# Shaping a helical minibinder for a cotton O-methyltransferase

A helical phenylalanine was the most distinctive residue of this site, its ring surrounded by hydrophobic side chains from the first and third helices of a 70-residue minibinder. The target was an O-methyltransferase domain-containing protein from Gossypium, and the sequence used may be just one domain of it. All structures and binding effects described here were inferred by computation, and none was measured.

Target sequence: MPAYHYKSLNPENAKRHDTAMTNLSKIIMKKILERYNGFQGVTTLVDVGGGYGVTLNMVISKYPSIKGINYELPHVVQQAPSFPDIEHVGGDMFSTVPKADTIMMKEVLHNWDDEHCLKLLKNCYEALEEKGKVIVISYMMIEEAEGSNAAKFIYQMDLYMATKFVAKQRTEKQFKSMAMDAGFSSFQLKCLVFNVVAVMELHK

Starting binder: DLYEILKLAMKFAKSVSKGNRKALIEFLLETLEKFLKEIDDDDDEDDEDVEGLIILLIILNKLISSDERQ

Structure prediction before any mutation:
Amino acid sequence: MPAYHYKSLNPENAKRHDTAMTNLSKIIMKKILERYNGFQGVTTLVDVGGGYGVTLNMVISKYPSIKGINYELPHVVQQAPSFPDIEHVGGDMFSTVPKADTIMMKEVLHNWDDEHCLKLLKNCYEALEEKGKVIVISYMMIEEAEGSNAAKFIYQMDLYMATKFVAKQRTEKQFKSMAMDAGFSSFQLKCLVFNVVAVMELHK
Amino acid sequence: DLYEILKLAMKFAKSVSKGNRKALIEFLLETLEKFLKEIDDDDDEDDEDVEGLIILLIILNKLISSDERQ
């Protein structure tokens, strides 16, 4: 089963869920590409946990000189659609990661505990070319109550759900700590989109 | 209003049984689809609406994962 297929959903609801996730992911990635320029100048880009390659295809559509590798579980890549300039590669990200000057992961680290995240980031460090970088796109914990609807919502539901569902997202400090532990020389938060999705760079 | 719907859903989720959980998952999935369709019908996305949908998806996925962990 693909990592994104929930077994407790019937097949109809699983398809509805997959469609909704894909549509929202495209909206998020479109905003990221409007505000973040860190794909400029990238030669080889590996998308770790890239699913069917939709995110990587959006990047390459804007930066057509990039050679893309969509890296996922073997059974996921077998079902992936063909995209120009993308090679689908099956493997286990906790064993190895394909070599590249740049590695991206979007919505991957929040699925894993700190031990697994550290293992993955170390594998990425080893796979990167000299002066390479990892681009991490992940939900990030909102630390302050501000004028955003997300902050208002989290504040209002503190009694009900914050400890269980939303408040378990990692903070910037936690992401930085994992990056340094994995051996990266620097960590930078590059932008936030929709107040809750962070784009971070980890430099080798 | 999306945030009022989310507040009711979260209050309900606090006391989740197996039957209530499945009903809540179905409700949140339907809500997500409805608001995504409204955004697709209007090419000018409101950042606050997208923020709310991301939060809804995070909650939905946690509810689904909790059900599977049973």
């Amino acid at each position: 089963m693909p990592a994104y297929h929930y077994k407790s959903l019937n097949p109809e609801n699983a398809k509805r869920h997959d469609t909704a996730m894909t549509n929202l992911s495209k909206i998020i990635m479109k905003k990221i590409l409007e505000r973040y320029n860190g794909f400029q100048g990238v030669t080889t880009l590996v998308d770790v946990g890239g699913g069917y390659g939709v995110t990587l295809n959006m990047v390459i559509s804007k930066y057509p000189s990039i050679k893309g590798i969509n890296y996922e579980l073997p059974h996921v890549v077998q079902q992936a659609p063909s995209f120009p300039d993308i090679e689908h590669v099956g493997g286990d990200m906790f064993s190895t990661v394909p070599k590249a000057d740049t590695i991206m992961m979007k919505e991957v680290l929040h699925n894993w505990d700190d031990e697994h995240c550290l293992k993955l980031l170390k594998n990425c460090y080893e796979a990167l070319e000299e002066k390479g970088k990892v681009i991490v796109i992940s939900y990030m914990m909102i630390e302050e109550a501000e004028g955003s609807n997300a902050a208002k919502f989290i504040y209002q539901m503190d009694l009900y759900m914050a400890t269980k569902f939303v408040a378990k997202q990692r903070t910037e400090k936690q992401f930085k700590s994992m990056a340094m532990d994995a051996g990266f020389s620097s960590f930078q938060l590059k932008c936030l989109v929709f107040n809750v999705v962070a784009v971070m760079e980890l430099h080798k | 209003d999306l945030y009022e719907i989310l507040k009711l859903a979260m209050k309900f989720a606090k006391s989740v049984s197996k039957g209530n959980r499945k009903a809540l998952i179905e409700f949140l999935l339907e809500t997500l689809e409805k608001f995504l369709k409204e955004i697709d019908d209007d090419d000018d996305e409101d950042d606050e609406d997208v923020e709310g949908l991301i939060i809804l998806l995070i909650i939905l996925n946690k509810l689904i994962s909790s059900d599977e962990r049973q």

That phenylalanine was target F153, touched by binder L6, M10, I55 and I59. Binder helix 3 also crossed a hydrophobic surface formed by target L24, Y139 and F194 and ended beside the target loop containing K7 and S8. Binder helix 2 lay against the target helix bearing R16 and A20. Each mutant was made from, and compared with, the current lead, initially the starting design. Every mutant combined substitutions, so explanations involving any single one are inferences.

## Helix 2 and the surface around target R16

The first mutant paired L29F with L36N, and predicted affinity was essentially unchanged. The ring of binder F29 rested against target N13, R16 and H17, as the leucine had. Binder L36 had covered target A20 and L24, whereas the polar N36 only grazed A20 and N23. Elsewhere, binder Y3 gained a hydrogen bond to the backbone of target A150, and binder M10 and A13 reached target F165, perhaps offsetting the lost packing. Neither substitution was kept.

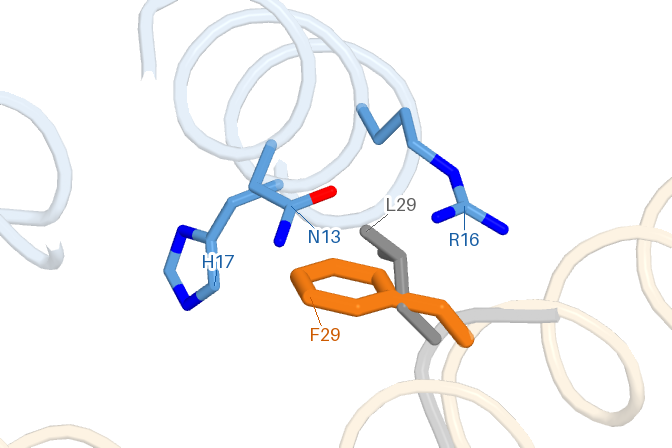
L29F beside target N13, R16 and H17, with the old side chain in gray, the new one in orange and target residues in blue. The close-ups each come from a single predicted structure, whose polar contacts are dashed; a bond that most other predictions lack is treated as absent in the text.

With L29N and I39V, predicted binding was much weaker. Binder N29 left target N13 and H17 and hydrogen-bonded to the backbone of R16 and A20. Binder loop residue 39 went from brushing target I27 to lying against K30, and the whole binder adopted a different pose. Since leucine and phenylalanine had both been accommodated at position 29, a sizeable nonpolar side chain there may have helped hold helix 2 in place.

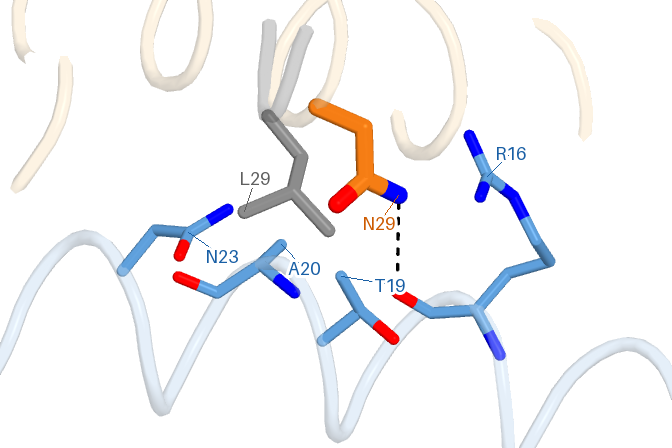
L29N with target R16, T19, A20 and N23, the old binder superimposed on the new pose.

The mutant carrying K14Y, E26D and L32Y ranked far lower than the current lead. Both tyrosines added contacts: binder Y14 reached target M161 as well as Y160, while binder Y32 kept target A20, hydrogen-bonded to its backbone and extended to L24. Binder D26, however, lost the glutamate's salt bridge to target R16, although it hydrogen-bonded to Y6 and N13. Aspartate is one methylene shorter and may simply have fallen short of the arginine, but the added bulk of the tyrosines could also have been costly.

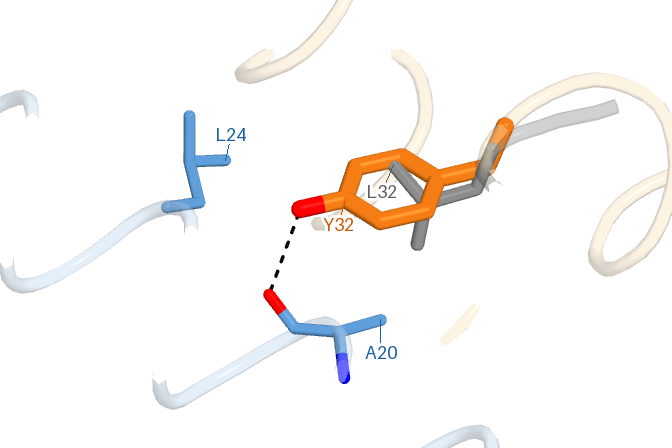
L32Y next to target A20 and L24.

## Helix 3 and the rim of the interface

E38R, I55L and E68D together left predicted binding about where it was. Binder position 38 had no lasting contact with the target with either charge, and binder L55 sat against target A150 and F153 just as the isoleucine had. Binder D68 no longer packed against target S8 but preserved the hydrogen bonds to the K7 and S8 backbone. The conservative substitutions apparently retained the chemistry that mattered, and the starting design remained the current lead.

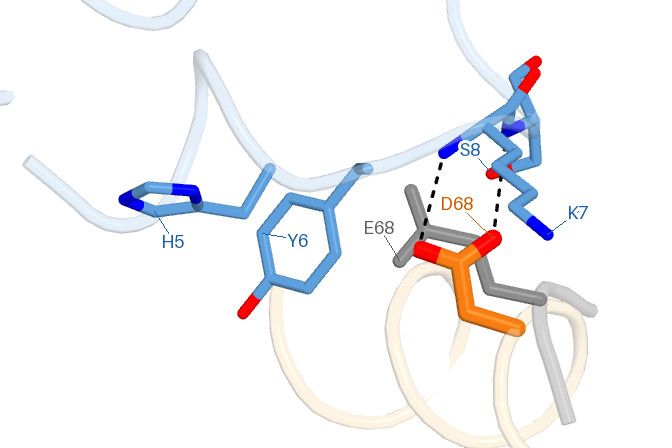
E68D alongside target H5, Y6, K7 and S8.

Next came K7R and S66I, a mutant predicted to bind better. Binder K7 had only skimmed target F153, while R7 formed a hydrogen bond to target Q156, a role that suits arginine's long reach and multiple donors. Binder S66 had made no consistent contact, but I66 settled against target K164 and F165, where the lysine's carbon chain and the aromatic ring offered nonpolar surface. Either substitution, or both, could have helped by putting an underused position to work. This mutant became the current lead.

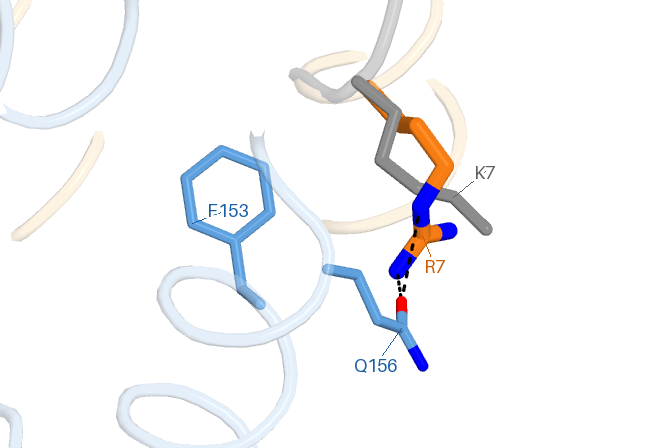
K7R near target F153 and Q156.

Adding K22L, D67V and R69N was predicted to strengthen binding further. Binder V67 packed against target S8, which the aspartate had only brushed in the current lead. Binder position 22 still just grazed target S8, and position 69 stayed out of steady contact. Binder E68 gained a further hydrogen bond to target S8 and binder E51 regained target F194, although binder R21 came close to the like-charged target K164. A closer fit against the target loop was plausible, but these small changes explained the gain only in part. All three substitutions were carried forward with K7R and S66I.

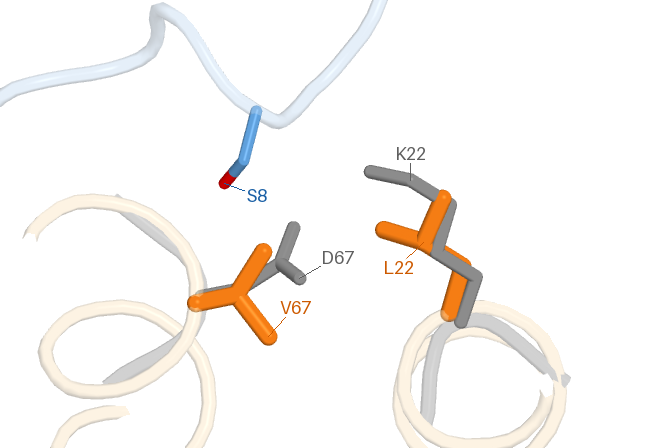
D67V and K22L with target S8.

## Helix 1 and the patch around target A150

Y3F, L36F and E68D gave a much lower predicted affinity. Without the tyrosine hydroxyl, binder F3 stayed on target N149 and F153 but lost both its packing and its backbone hydrogen bond at A150. Binder F36 spread beyond target A20 and L24 to N23 and I27, while binder L53 lost target L24 and binder E26 lost its salt bridge to target R16. Binder D68 retained its hydrogen bonds to the loop and had been tolerated earlier, so Y3F and L36F were the likelier causes.

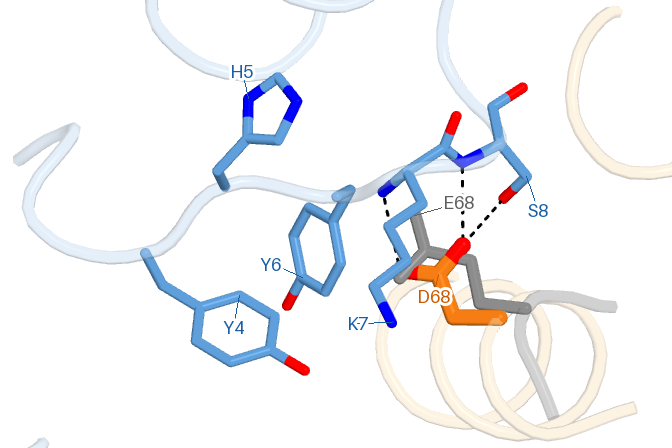
E68D beside the target stretch from Y4 to S8.

The combination of L36F, E51Q and L57K ranked lower. This time binder F36 moved off target A20 and L24 onto N23 and I27. Binder Q51 kept the hydrogen bond to target N195 but lost the one to the A150 backbone. Binder K57 preserved the leucine's packing against target M21 and L24, adding a salt bridge to E107 and a hydrogen bond to Y139. Those additions may not have repaid the cost of placing a charge in hydrophobic surroundings, and binder Y3 and R7 also lost their hydrogen bonds.

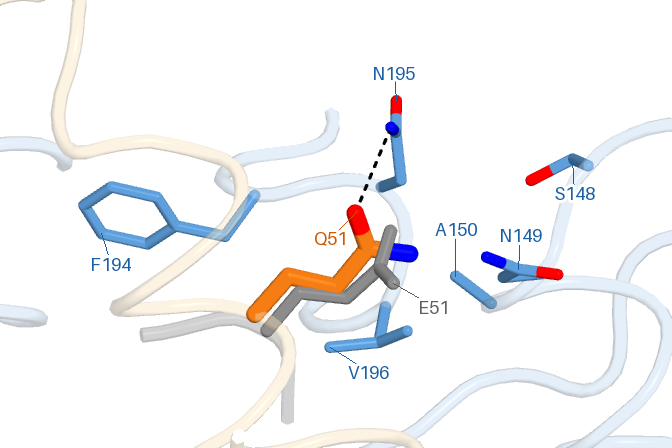
E51Q among target S148, N149, A150, F194, N195 and V196.

A mutant with Y3H, M10I and E33Q was predicted to bind worse. Binder Y3 had lain against target N149, A150 and F153, and binder M10 against target M157, M161 and F165, yet neither replacement held a stable contact. Branched isoleucine probably lacked methionine's flexible reach. On helix 2, neutral Q33 gave up the salt bridge to target R16, though binder E30 formed one instead. That compensation made the loosening of helix 1 the more persuasive explanation.

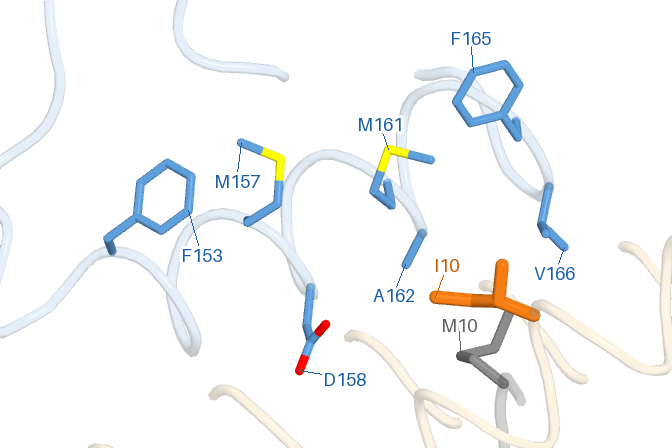
M10I with target residues including F153, M157, M161 and F165.

Introducing K14I, E26D and N61D was predicted to weaken binding greatly. In the current lead, binder K14 paired with target D158 and leaned on M161, and isoleucine did neither. Binder D26 again kept a hydrogen bond to target N13 while losing the salt bridge to R16. Binder D61 retained the asparagine's hydrogen bond to target H17 but brought a charge to that spot. The pose shifted, plausibly because helices 1 and 2 had both lost electrostatic anchors.

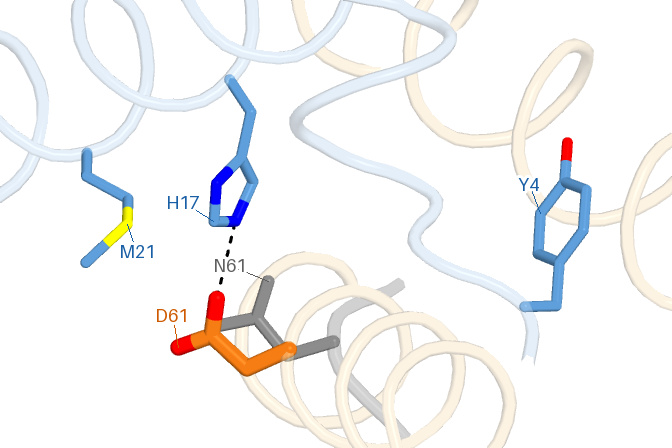
N61D near target Y4, H17 and M21.

## The target loop around K7 and S8

For Y3V, L22V and E68H, predicted affinity was far lower. Binder H68 made only glancing contact with target K7, losing the glutamate's hydrogen bonds to K7 and S8. A carboxylate can accept hydrogen bonds from neighboring backbone amides at once, which a histidine ring cannot readily imitate. The small binder V3 retained target F153 but not N149 or A150, so the damage could have come from either site. Binder V22 lost only a marginal contact with target S8.

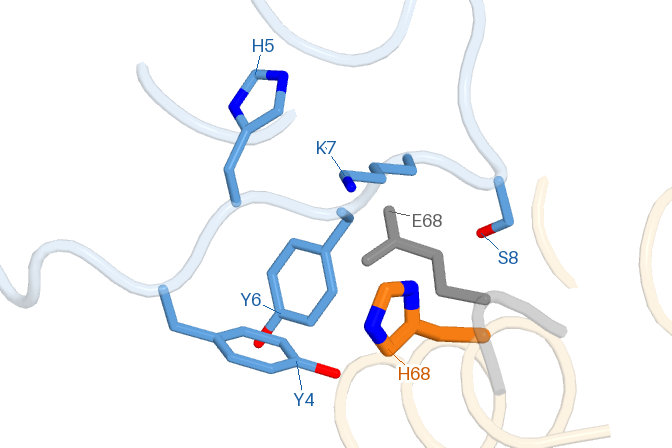
H68, from the E68H substitution, with target Y4, H5, Y6, K7 and S8.

K14M with E68Q resulted in weaker predicted binding. Binder M14 lay against target M161, K164 and F165 but could not replace the salt bridge to D158. Binder Q68 touched target H5 and kept a hydrogen bond to S8, while those to the K7 and S8 backbone disappeared. Both substitutions removed a charge with little change in size, suggesting that charge mattered at one or both positions.

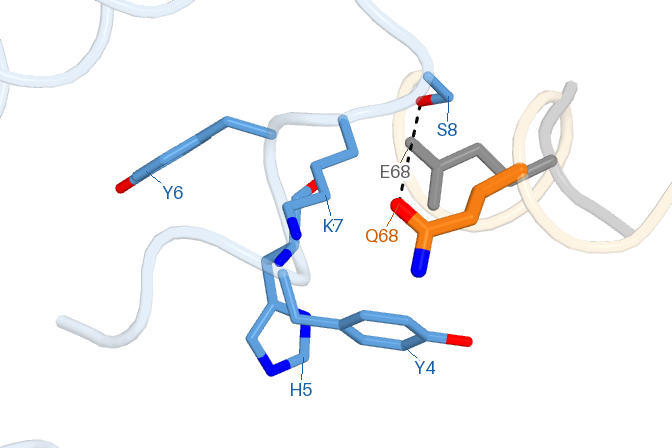
E68Q beside target residues Y4 through S8.

The L32K, D41G and E68K mutant ranked much lower. It could not be placed reliably on the target, so there were no new contacts to interpret. In the current lead, binder L32 covered target A20, binder D41 grazed target K30, and binder E68 held the loop. On chemical grounds, a lysine facing a small nonpolar residue and a charge reversal at position 68 were both plausible liabilities.

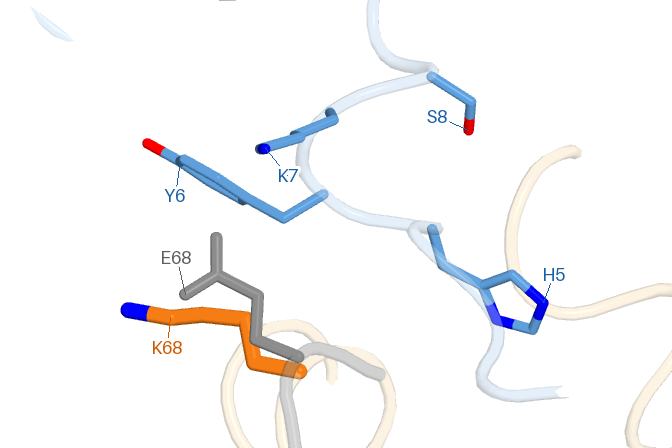
E68K shown with target H5, Y6, K7 and S8.

## The surface around target N195 and F153

Together, D41F, E51Y and E68L were predicted to weaken binding. Binder F41 packed against target I27 and K30, where the aspartate had made little contact. Binder Y51 touched target A150, I154, N195 and V196 but lacked the glutamate's hydrogen bonds to A150 and N195. Binder L68 likewise traded its hydrogen bonds for packing against target Y4, H5 and Y6. The added nonpolar contact apparently did not compensate for the polar interactions it displaced.

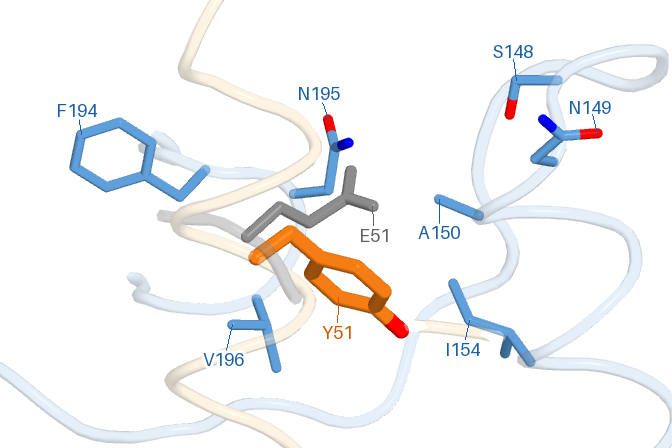
E51Y amid target residues including A150, I154, F194, N195 and V196.

L6Y and I39Y produced a mutant predicted to bind far worse. Binder Y6 kept the leucine's contact with target F153 and added M157, while binder Y39 stayed on target I27. Those direct contacts did not explain the drop. However, binder Y3 lost its hold on target A150 and binder R7 its hydrogen bond to target Q156, suggesting that the larger ring at position 6 disturbed its neighbors on helix 1.

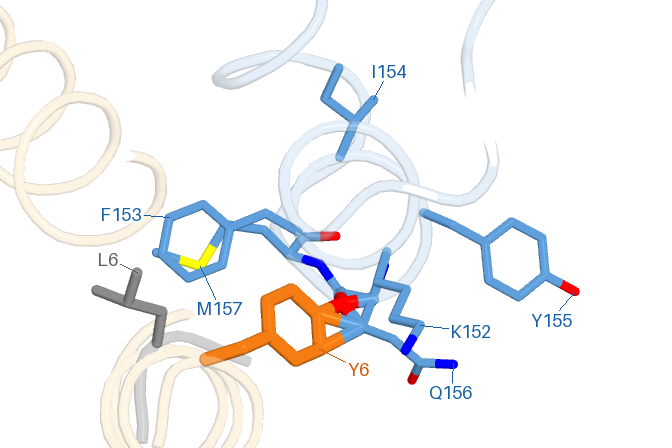
L6Y against the target segment from K152 to M157, including F153.

## What this target wants from a binder

The best design overall carried K7R, K22L, S66I, D67V and R69N. It ranked higher than the starting design, and its interface was predicted with confidence.

Final binder: DLYEILRLAMKFAKSVSKGNRLALIEFLLETLEKFLKEIDDDDDEDDEDVEGLIILLIILNKLISIVENQ

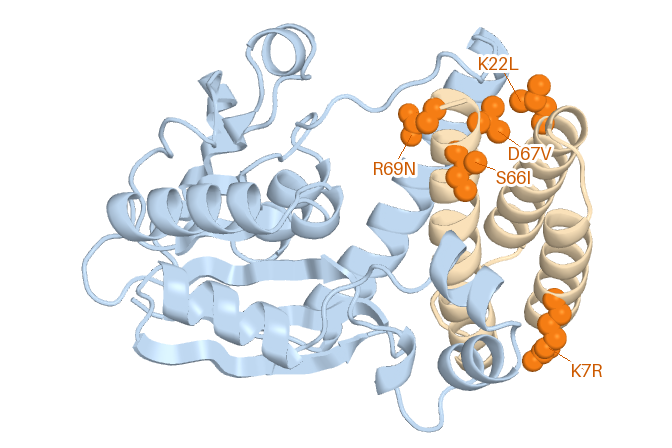
The whole final complex, with the target in pale blue, the binder in pale orange and side chains that differ from the start as orange spheres.

The predictions favored a hydrophobic center bordered by well-placed polar groups. Binder V50, L53, I54, I55, L57, I58 and I59 formed that center against target L24, Y139, F153, F194 and their neighbors, although most were never varied. Binder L6 and M10 extended it on helix 1, as did L29 and L32 on helix 2. Leucine at binder position 55 and phenylalanine at 29 appeared acceptable. The higher-ranking mutants added contacts at the rim, with binder R7 reaching target Q156 and the branched, nonpolar I66 and V67 meeting target F165 and S8, respectively.

Among the polar contacts, the predictions favored binder Y3 and E51 at the backbone of target A150, binder K14 opposite target D158, and binder E26 and E33 opposite target R16. At binder position 68 they favored a carboxylate facing the backbone of target K7 and S8. With the caveat that no substitution was tested alone, they disfavored shortening binder E26, replacing Y3 or M10, enlarging L6 or L36, removing the charge at 14, 51 or 68, and putting polar or charged residues at 29, 32 or 57. Mutants that gained packing while giving up established hydrogen bonds or salt bridges repeatedly ranked lower.